Substitutions in a minibinder against ribosomal protein bL12c

The starting design is a helical minibinder of 94 residues, and the prediction finds no reliable way to seat it on its target, large ribosomal subunit protein bL12c. All structures and outcomes here are computed, and none has been checked by experiment.

Target sequence: MSTKTNEILDILKSITLLEAAELVSQIEETFGVDASAPVGGGFMAAPGGAGTAAAEIVEEKTTFDVIIEDVASDKRVPVLKVVRNLTSLDLKEAKEAITSLPKVIQQGVSKDDAEASKKQLEDAGAKVKIS

Starting design: SDEAQYAETDQAVYNVLMIFFDQELSISEMIRTVRELYRELRRLKRRASPRNARRIRRIMREARLLIRFLKRKRAKGRPVDRAFVLEALFEMLN

Modelled complex:
Amino acid sequence: MSTKTNEILDILKSITLLEAAELVSQIEETFGVDASAPVGGGFMAAPGGAGTAAAEIVEEKTTFDVIIEDVASDKRVPVLKVVRNLTSLDLKEAKEAITSLPKVIQQGVSKDDAEASKKQLEDAGAKVKIS
Amino acid sequence: SDEAQYAETDQAVYNVLMIFFDQELSISEMIRTVRELYRELRRLKRRASPRNARRIRRIMREARLLIRFLKRKRAKGRPVDRAFVLEALFEMLN
Repeated sequence: MSTKTNEILDILKSITLLEAAELVSQIEETFGVDASAPVGGGFMAAPGGAGTAAAEIVEEKTTFDVIIEDVASDKRVPVLKVVRNLTSLDLKEAKEAITSLPKVIQQGVSKDDAEASKKQLEDAGAKVKIS
Repeated sequence: SDEAQYAETDQAVYNVLMIFFDQELSISEMIRTVRELYRELRRLKRRASPRNARRIRRIMREARLLIRFLKRKRAKGRPVDRAFVLEALFEMLN
């Protein structure tokens, strides 16, 4: 990495939330681009613009659900182990989770957690979907 | 192969786990069922690799402890916590 890149990273580590927001605003103004969409339908006013420029805040999905779609009969035990490890389900609930398919076993988890769970379940022999 | 032997052992324990899960068993029926598991594990151990045989011996030891626990509950006329037995069986899969 170049010296300037390292300096920028160090500054980014030390700035406050308000300073970060101001930086984003300055980048938009300097380059004439919309770096973010406003929340709740707010508008960014542009000097001399032909009306309002609405920048919609597009939030990436931040929470995910992990769904077991299918488990082969000879893979039920490995999958049951993984479900018990990934969740707080008791044994009755975990058994239901692998026999009443399709079944949501995790809700509202991060992308990384959902993918880790999917990998473990697939390694055990389940068919898994993240939604 | 070692994976196939591991899976056979898991299947034997899982079959018993499902019997306990799906059926209401008397304590005597529970003891009989765990004894049948022990015998099946002994058969599997005879043809297992050294690594799998060590695992099967651990599971057999746990089955014996569960049988002793159930016999004590029966002898004292005490109820058996079904959730405890299910968890003990599930831990055999470790």

Each variant is made from the current lead, the best design so far, and compared with it. Substitutions always refer to the binder.

1. Problem: What do D10N in helix 1 and L86Y in helix 4 do to the starting design? Solution: The pair is predicted to improve binding and gives the new lead. The binder now has a defined pose, with N10 resting against target V77 and Y86 grazing target L91. With no earlier pose to compare, neither substitution can be singled out.

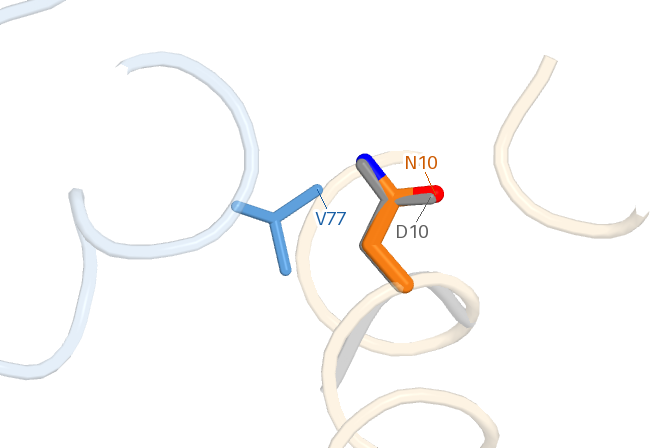
D10N beside target V77, with the old binder laid onto the new pose, the old side chain in gray, the new one in orange and target residues in blue. Throughout, dashed lines are the polar contacts of just the one model drawn; the text counts only contacts that most of the models share.

2. Problem: How does Q11T in helix 1 fare together with the reversal Y86L? Solution: The variant ranks about level, so the lead stays. Q11 only brushes target S73, and T11 makes no lasting contact. Leucine at 86 grazes target L91 just as tyrosine does, while binder L17 loses its contact with that residue. Neither edited position seems to contribute much in this setting.

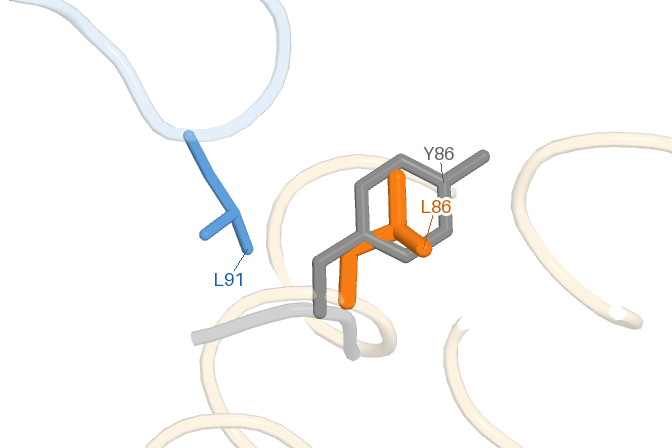
Y86L beside target L91.

3. Problem: What follows from the reversal N10D combined with A83R in helix 4? Solution: Predicted affinity increases, and both substitutions are carried forward. D10 still lies against target V77 and adds a salt bridge to target K81. R83 reaches target D90 for another, where alanine had no stable contact. Matching these charges plausibly helps, though the share of each is unknown.

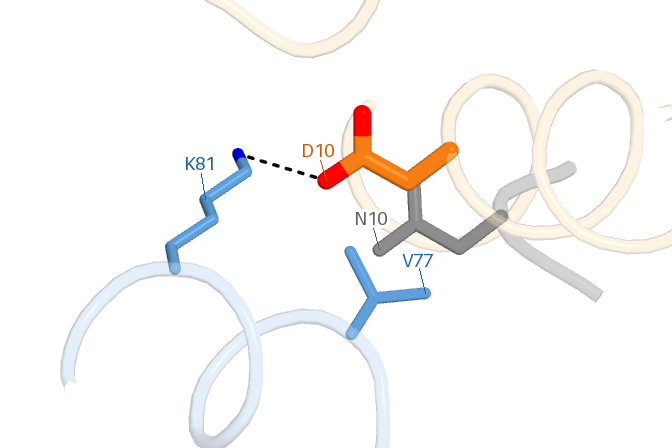
N10D with target V77 and K81.

4. Problem: How do D10Q and, in helix 4, E87W compare with the current lead? Solution: They come out far behind in the prediction. The salt bridges from D10 to target K81 and from E87 to target R84 vanish, and the pose shifts. Q10 now skims target L91 and K92, W87 meets target L17, and binder Y14, L17 and M18 change partners. The two acids may help hold the binder in register.

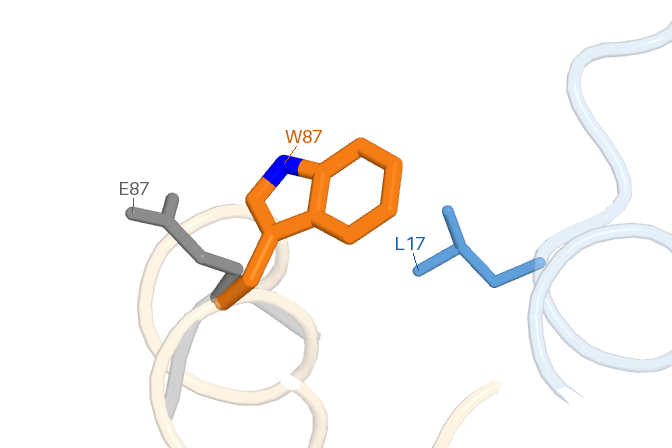
E87W with target L17, the old binder laid onto the new pose.

5. Problem: What is the effect of K76H in helix 3? Solution: Predicted binding is essentially unchanged, and the lead keeps K76. The lysine forms a salt bridge with target E28, whereas the shorter, mostly neutral histidine has no steady partner. This particular charge pair appears dispensable.

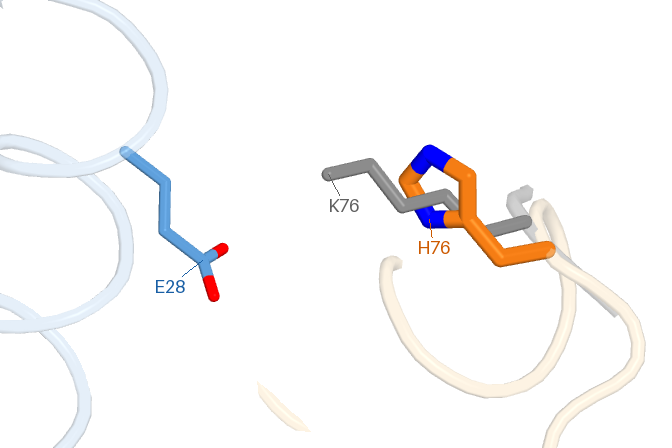
K76H with target E28.

6. Problem: Where does F69L in helix 3, paired with F90K in helix 4, place the design? Solution: It ranks far lower, and no dependable pose remains. In the lead, F69 touches target A21, and F90 nestles among target L80, K81, R84 and L91. Lysine would bring a positive charge into a site that is partly nonpolar and already positive. That is a likely cause, but F69L may contribute.

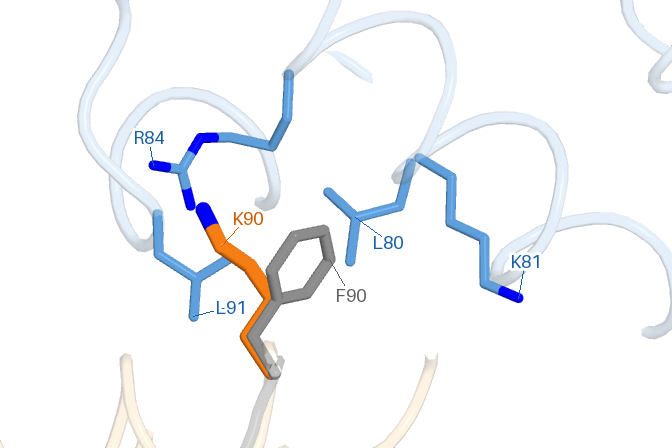
F90K with target L80, K81, R84 and L91, the variant laid onto the earlier design's pose.

7. Problem: What happens with Y14A in helix 1 and R83K? Solution: Predicted affinity decreases sharply. Y14 covers target R76 and V77, but alanine reaches only V77. K83 keeps the charge of R83 yet hardly reaches target D90. Binder D10 and L17 also lose their packing, and binder R61 its salt bridge to target E19. Lost ring surface and shorter reach could both matter.

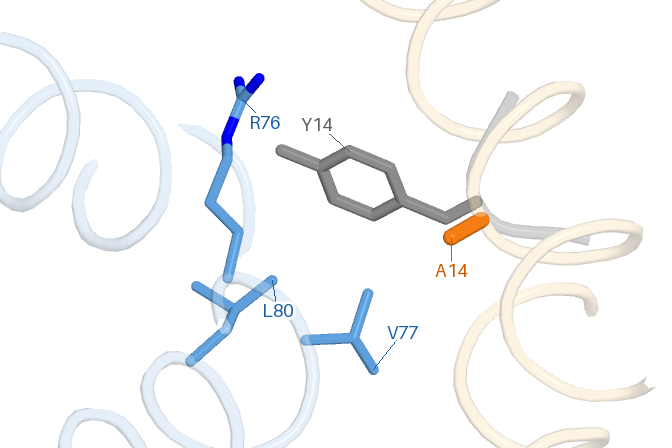
Y14A with target R76, V77 and L80.

8. Problem: How does the design respond to M18F in helix 1? Solution: This substitution is predicted to impair binding severely. M18 lies along target K95, and F18 touches both K95 and target T99, so the contacts alone do not explain the drop. Perhaps flexible methionine fits where a rigid ring sits awkwardly.

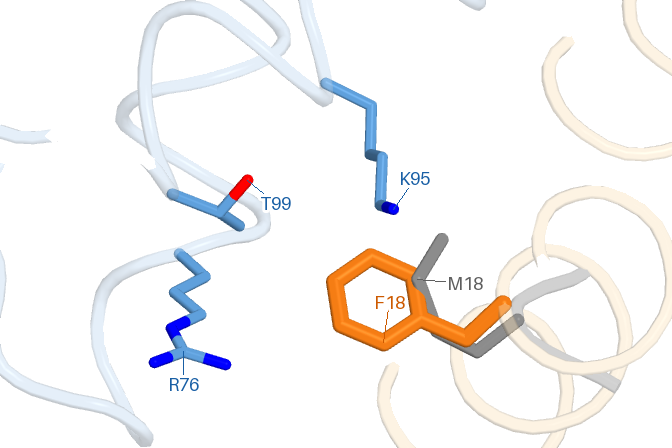
M18F with target R76, K95 and T99.

9. Problem: What comes of two charge reversals, R78D in a loop and E87R? Solution: The variant falls far behind in the prediction and cannot be placed with confidence. In the lead, R78 forms salt bridges with target E28 and D34, and E87 with target R84. In that pose each reversal would set like charges face to face, so repulsion at either site is a reasonable explanation.

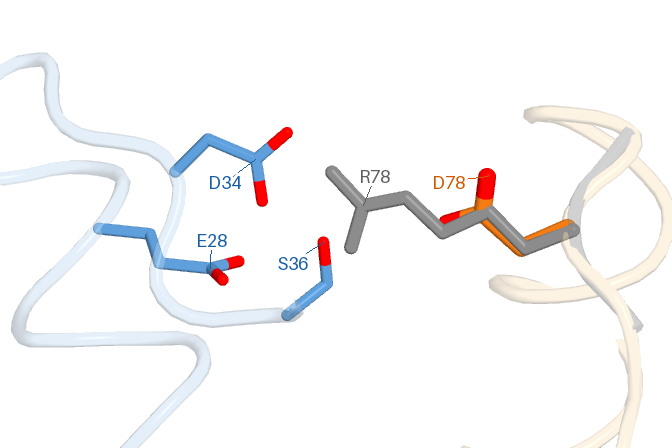
R78D with target E28, D34 and S36, the variant laid onto the earlier design's pose.

10. Problem: What do F84L and F90V, both in helix 4, do? Solution: They rank much lower, with no settled pose. F84 normally presses on target L17 and L18, and F90 fills the site around target L80 and L91. Both replacements are hydrophobic but smaller, which suggests that at least one site needs more than nonpolar character.

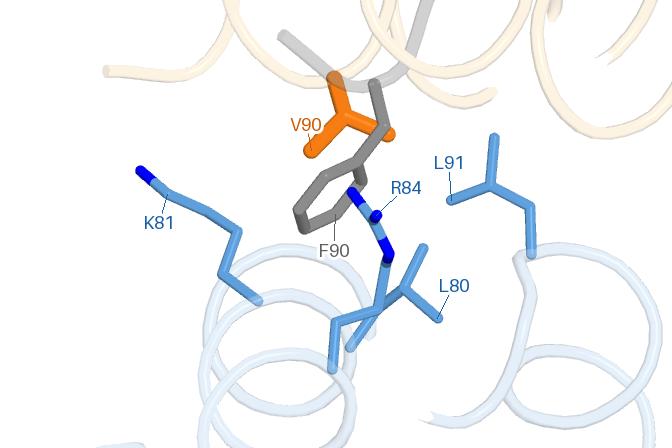
F90V with target L80, K81, R84 and L91.

11. Problem: How does F84L fare alongside L17P in helix 1? Solution: Predicted affinity drops steeply, and the pose again becomes uncertain. In the lead, binder L17 leans on target L91, and F84 on target L17 and L18. Proline lacks the backbone NH that a helix relies on and could distort helix 1. F84L appears in both this variant and the previous one, but its own cost is not isolated.

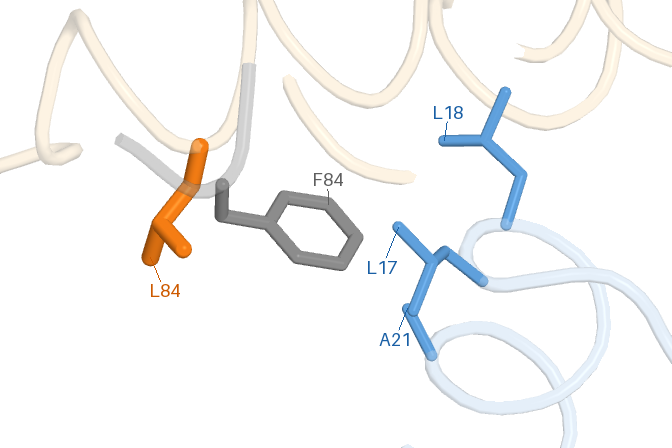
F84L with target L17, L18 and A21, the variant laid onto the earlier design's pose.

12. Problem: What does F90W do on its own? Solution: It comes out far behind in the prediction. W90 touches the same target residues as F90, namely L80, K81, R84 and L91, so the list of partners offers no explanation. Taken with the lysine and valine variants, the result suggests a site closely matched to the size and shape of phenylalanine.

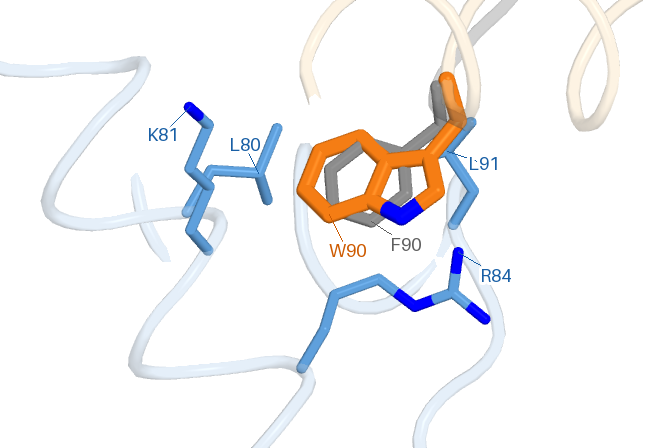
F90W with target L80, K81, R84 and L91.

13. Problem: What is the result of F21W in helix 1? Solution: The variant ranks far lower and has no trustworthy pose. F21 sits against target L91, K92 and K95, where the lysines can offer their nonpolar stems. The larger indole ring may be too bulky for this spot.

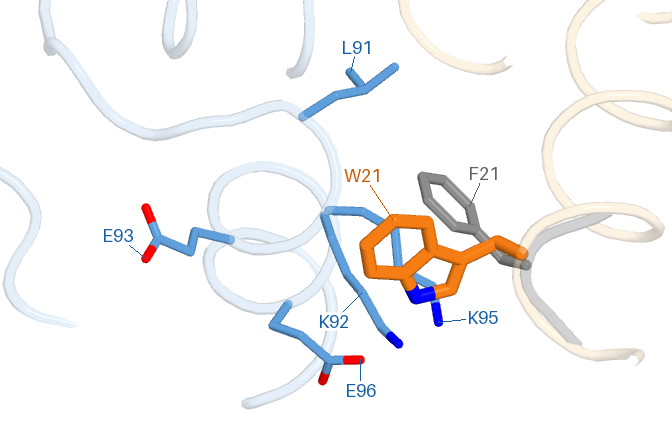
F21W with target L91, K92, E93, K95 and E96, the variant laid onto the earlier design's pose.

14. Problem: How do R68K in helix 3 and E91Q in helix 4 affect the ranking? Solution: It barely moves, and neither is kept. K68 preserves the packing and salt bridge that R68 makes with target E22. Q91, like E91, touches target L17 and hydrogen bonds to its backbone, though it loses target T16. Binder R72 gains a salt bridge to target E29. Retaining the main interactions probably accounts for the tie.

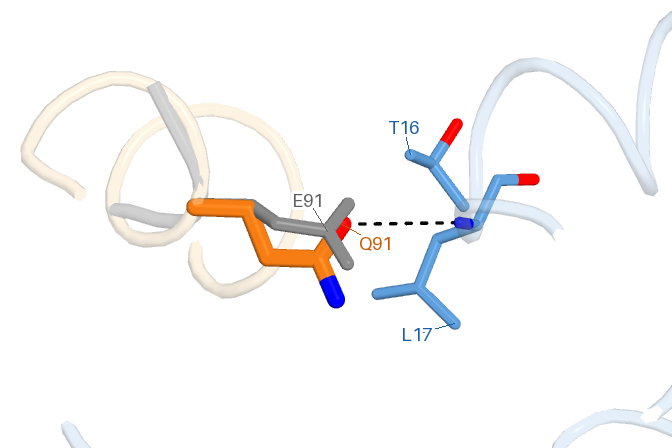
E91Q with target T16 and L17.

15. Problem: What does F21I do? Solution: It is predicted to improve binding and becomes the current lead. I21 meets the same target residues as F21, namely L91, K92 and K95, and binder Y86 now packs properly on target L91. The gain comes despite losing the salt bridges from R68 to target E22 and K76 to target E28, and the contact of E91 with target T16. Given the tryptophan result, a compact side chain seems to let the surfaces fit together better.

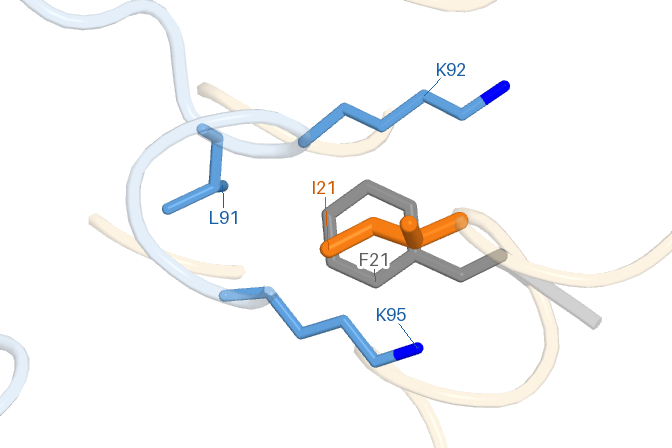
F21I with target L91, K92 and K95.

16. Problem: What changes with S28D in helix 2 and D81N in a loop? Solution: Predicted affinity stays about the same, and the lead is retained. Neither position holds a steady target contact before or after. Elsewhere, binder E62 gains packing and a hydrogen bond with target T16 but approaches the like charge of target E19, effects that may offset each other.

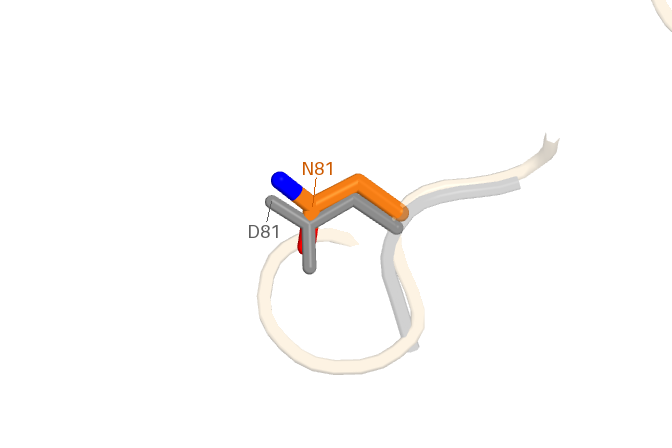
D81N, with no target residue close enough to be drawn.

The best design overall is variant 15, which carries F21I, A83R and L86Y, with position 10 back at aspartate. It ranks far higher than the start, and its interface is predicted with confidence.

Final design: SDEAQYAETDQAVYNVLMIFIDQELSISEMIRTVRELYRELRRLKRRASPRNARRIRRIMREARLLIRFLKRKRAKGRPVDRRFVYEALFEMLN

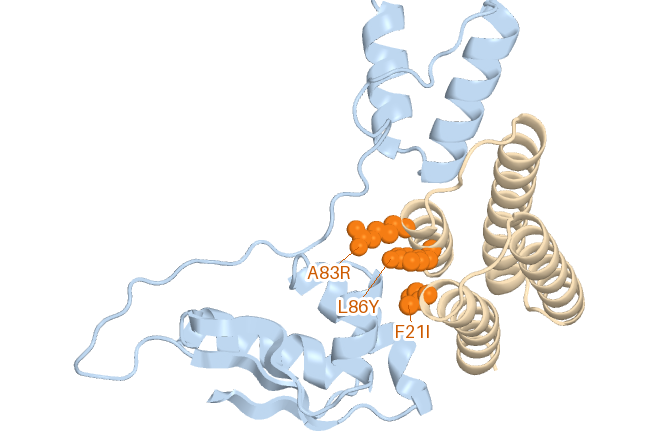
The whole final complex, with the target in pale blue, the binder in pale orange and side chains that differ from the start as orange spheres.

The predictions favor a binder that lays helices 1 and 4 over the target's nonpolar surface. On helix 1, Y14 covers target R76, V77 and L80, binder L17 meets target L91, and flexible M18 and compact I21 lie along target K95. On helix 4, phenylalanine is the preferred residue at 90, among target L80, K81, R84 and L91. F84 covers target L17 and L18, and Y86 and L93 add packing on target L91 and V77 respectively. The evidence is most direct at binder positions 18, 21 and 90, where single substitutions were tried.

Around this core, the predictions favor complementary charges: R83 facing target D90, E87 facing target R84, and the untested D22 facing target K95. D10 still rests on target V77, although its salt bridge to target K81 is absent from the final model. The salt bridges from binder positions 68 and 76 appear optional.

The predictions argue against phenylalanine at 18 and tryptophan at 21 or 90. On the weaker evidence of paired substitutions, they also disfavor trimming the rings at 14, 84 or 90, placing lysine at 90 or proline at 17, and removing or reversing the charge pairing at 78 or 87.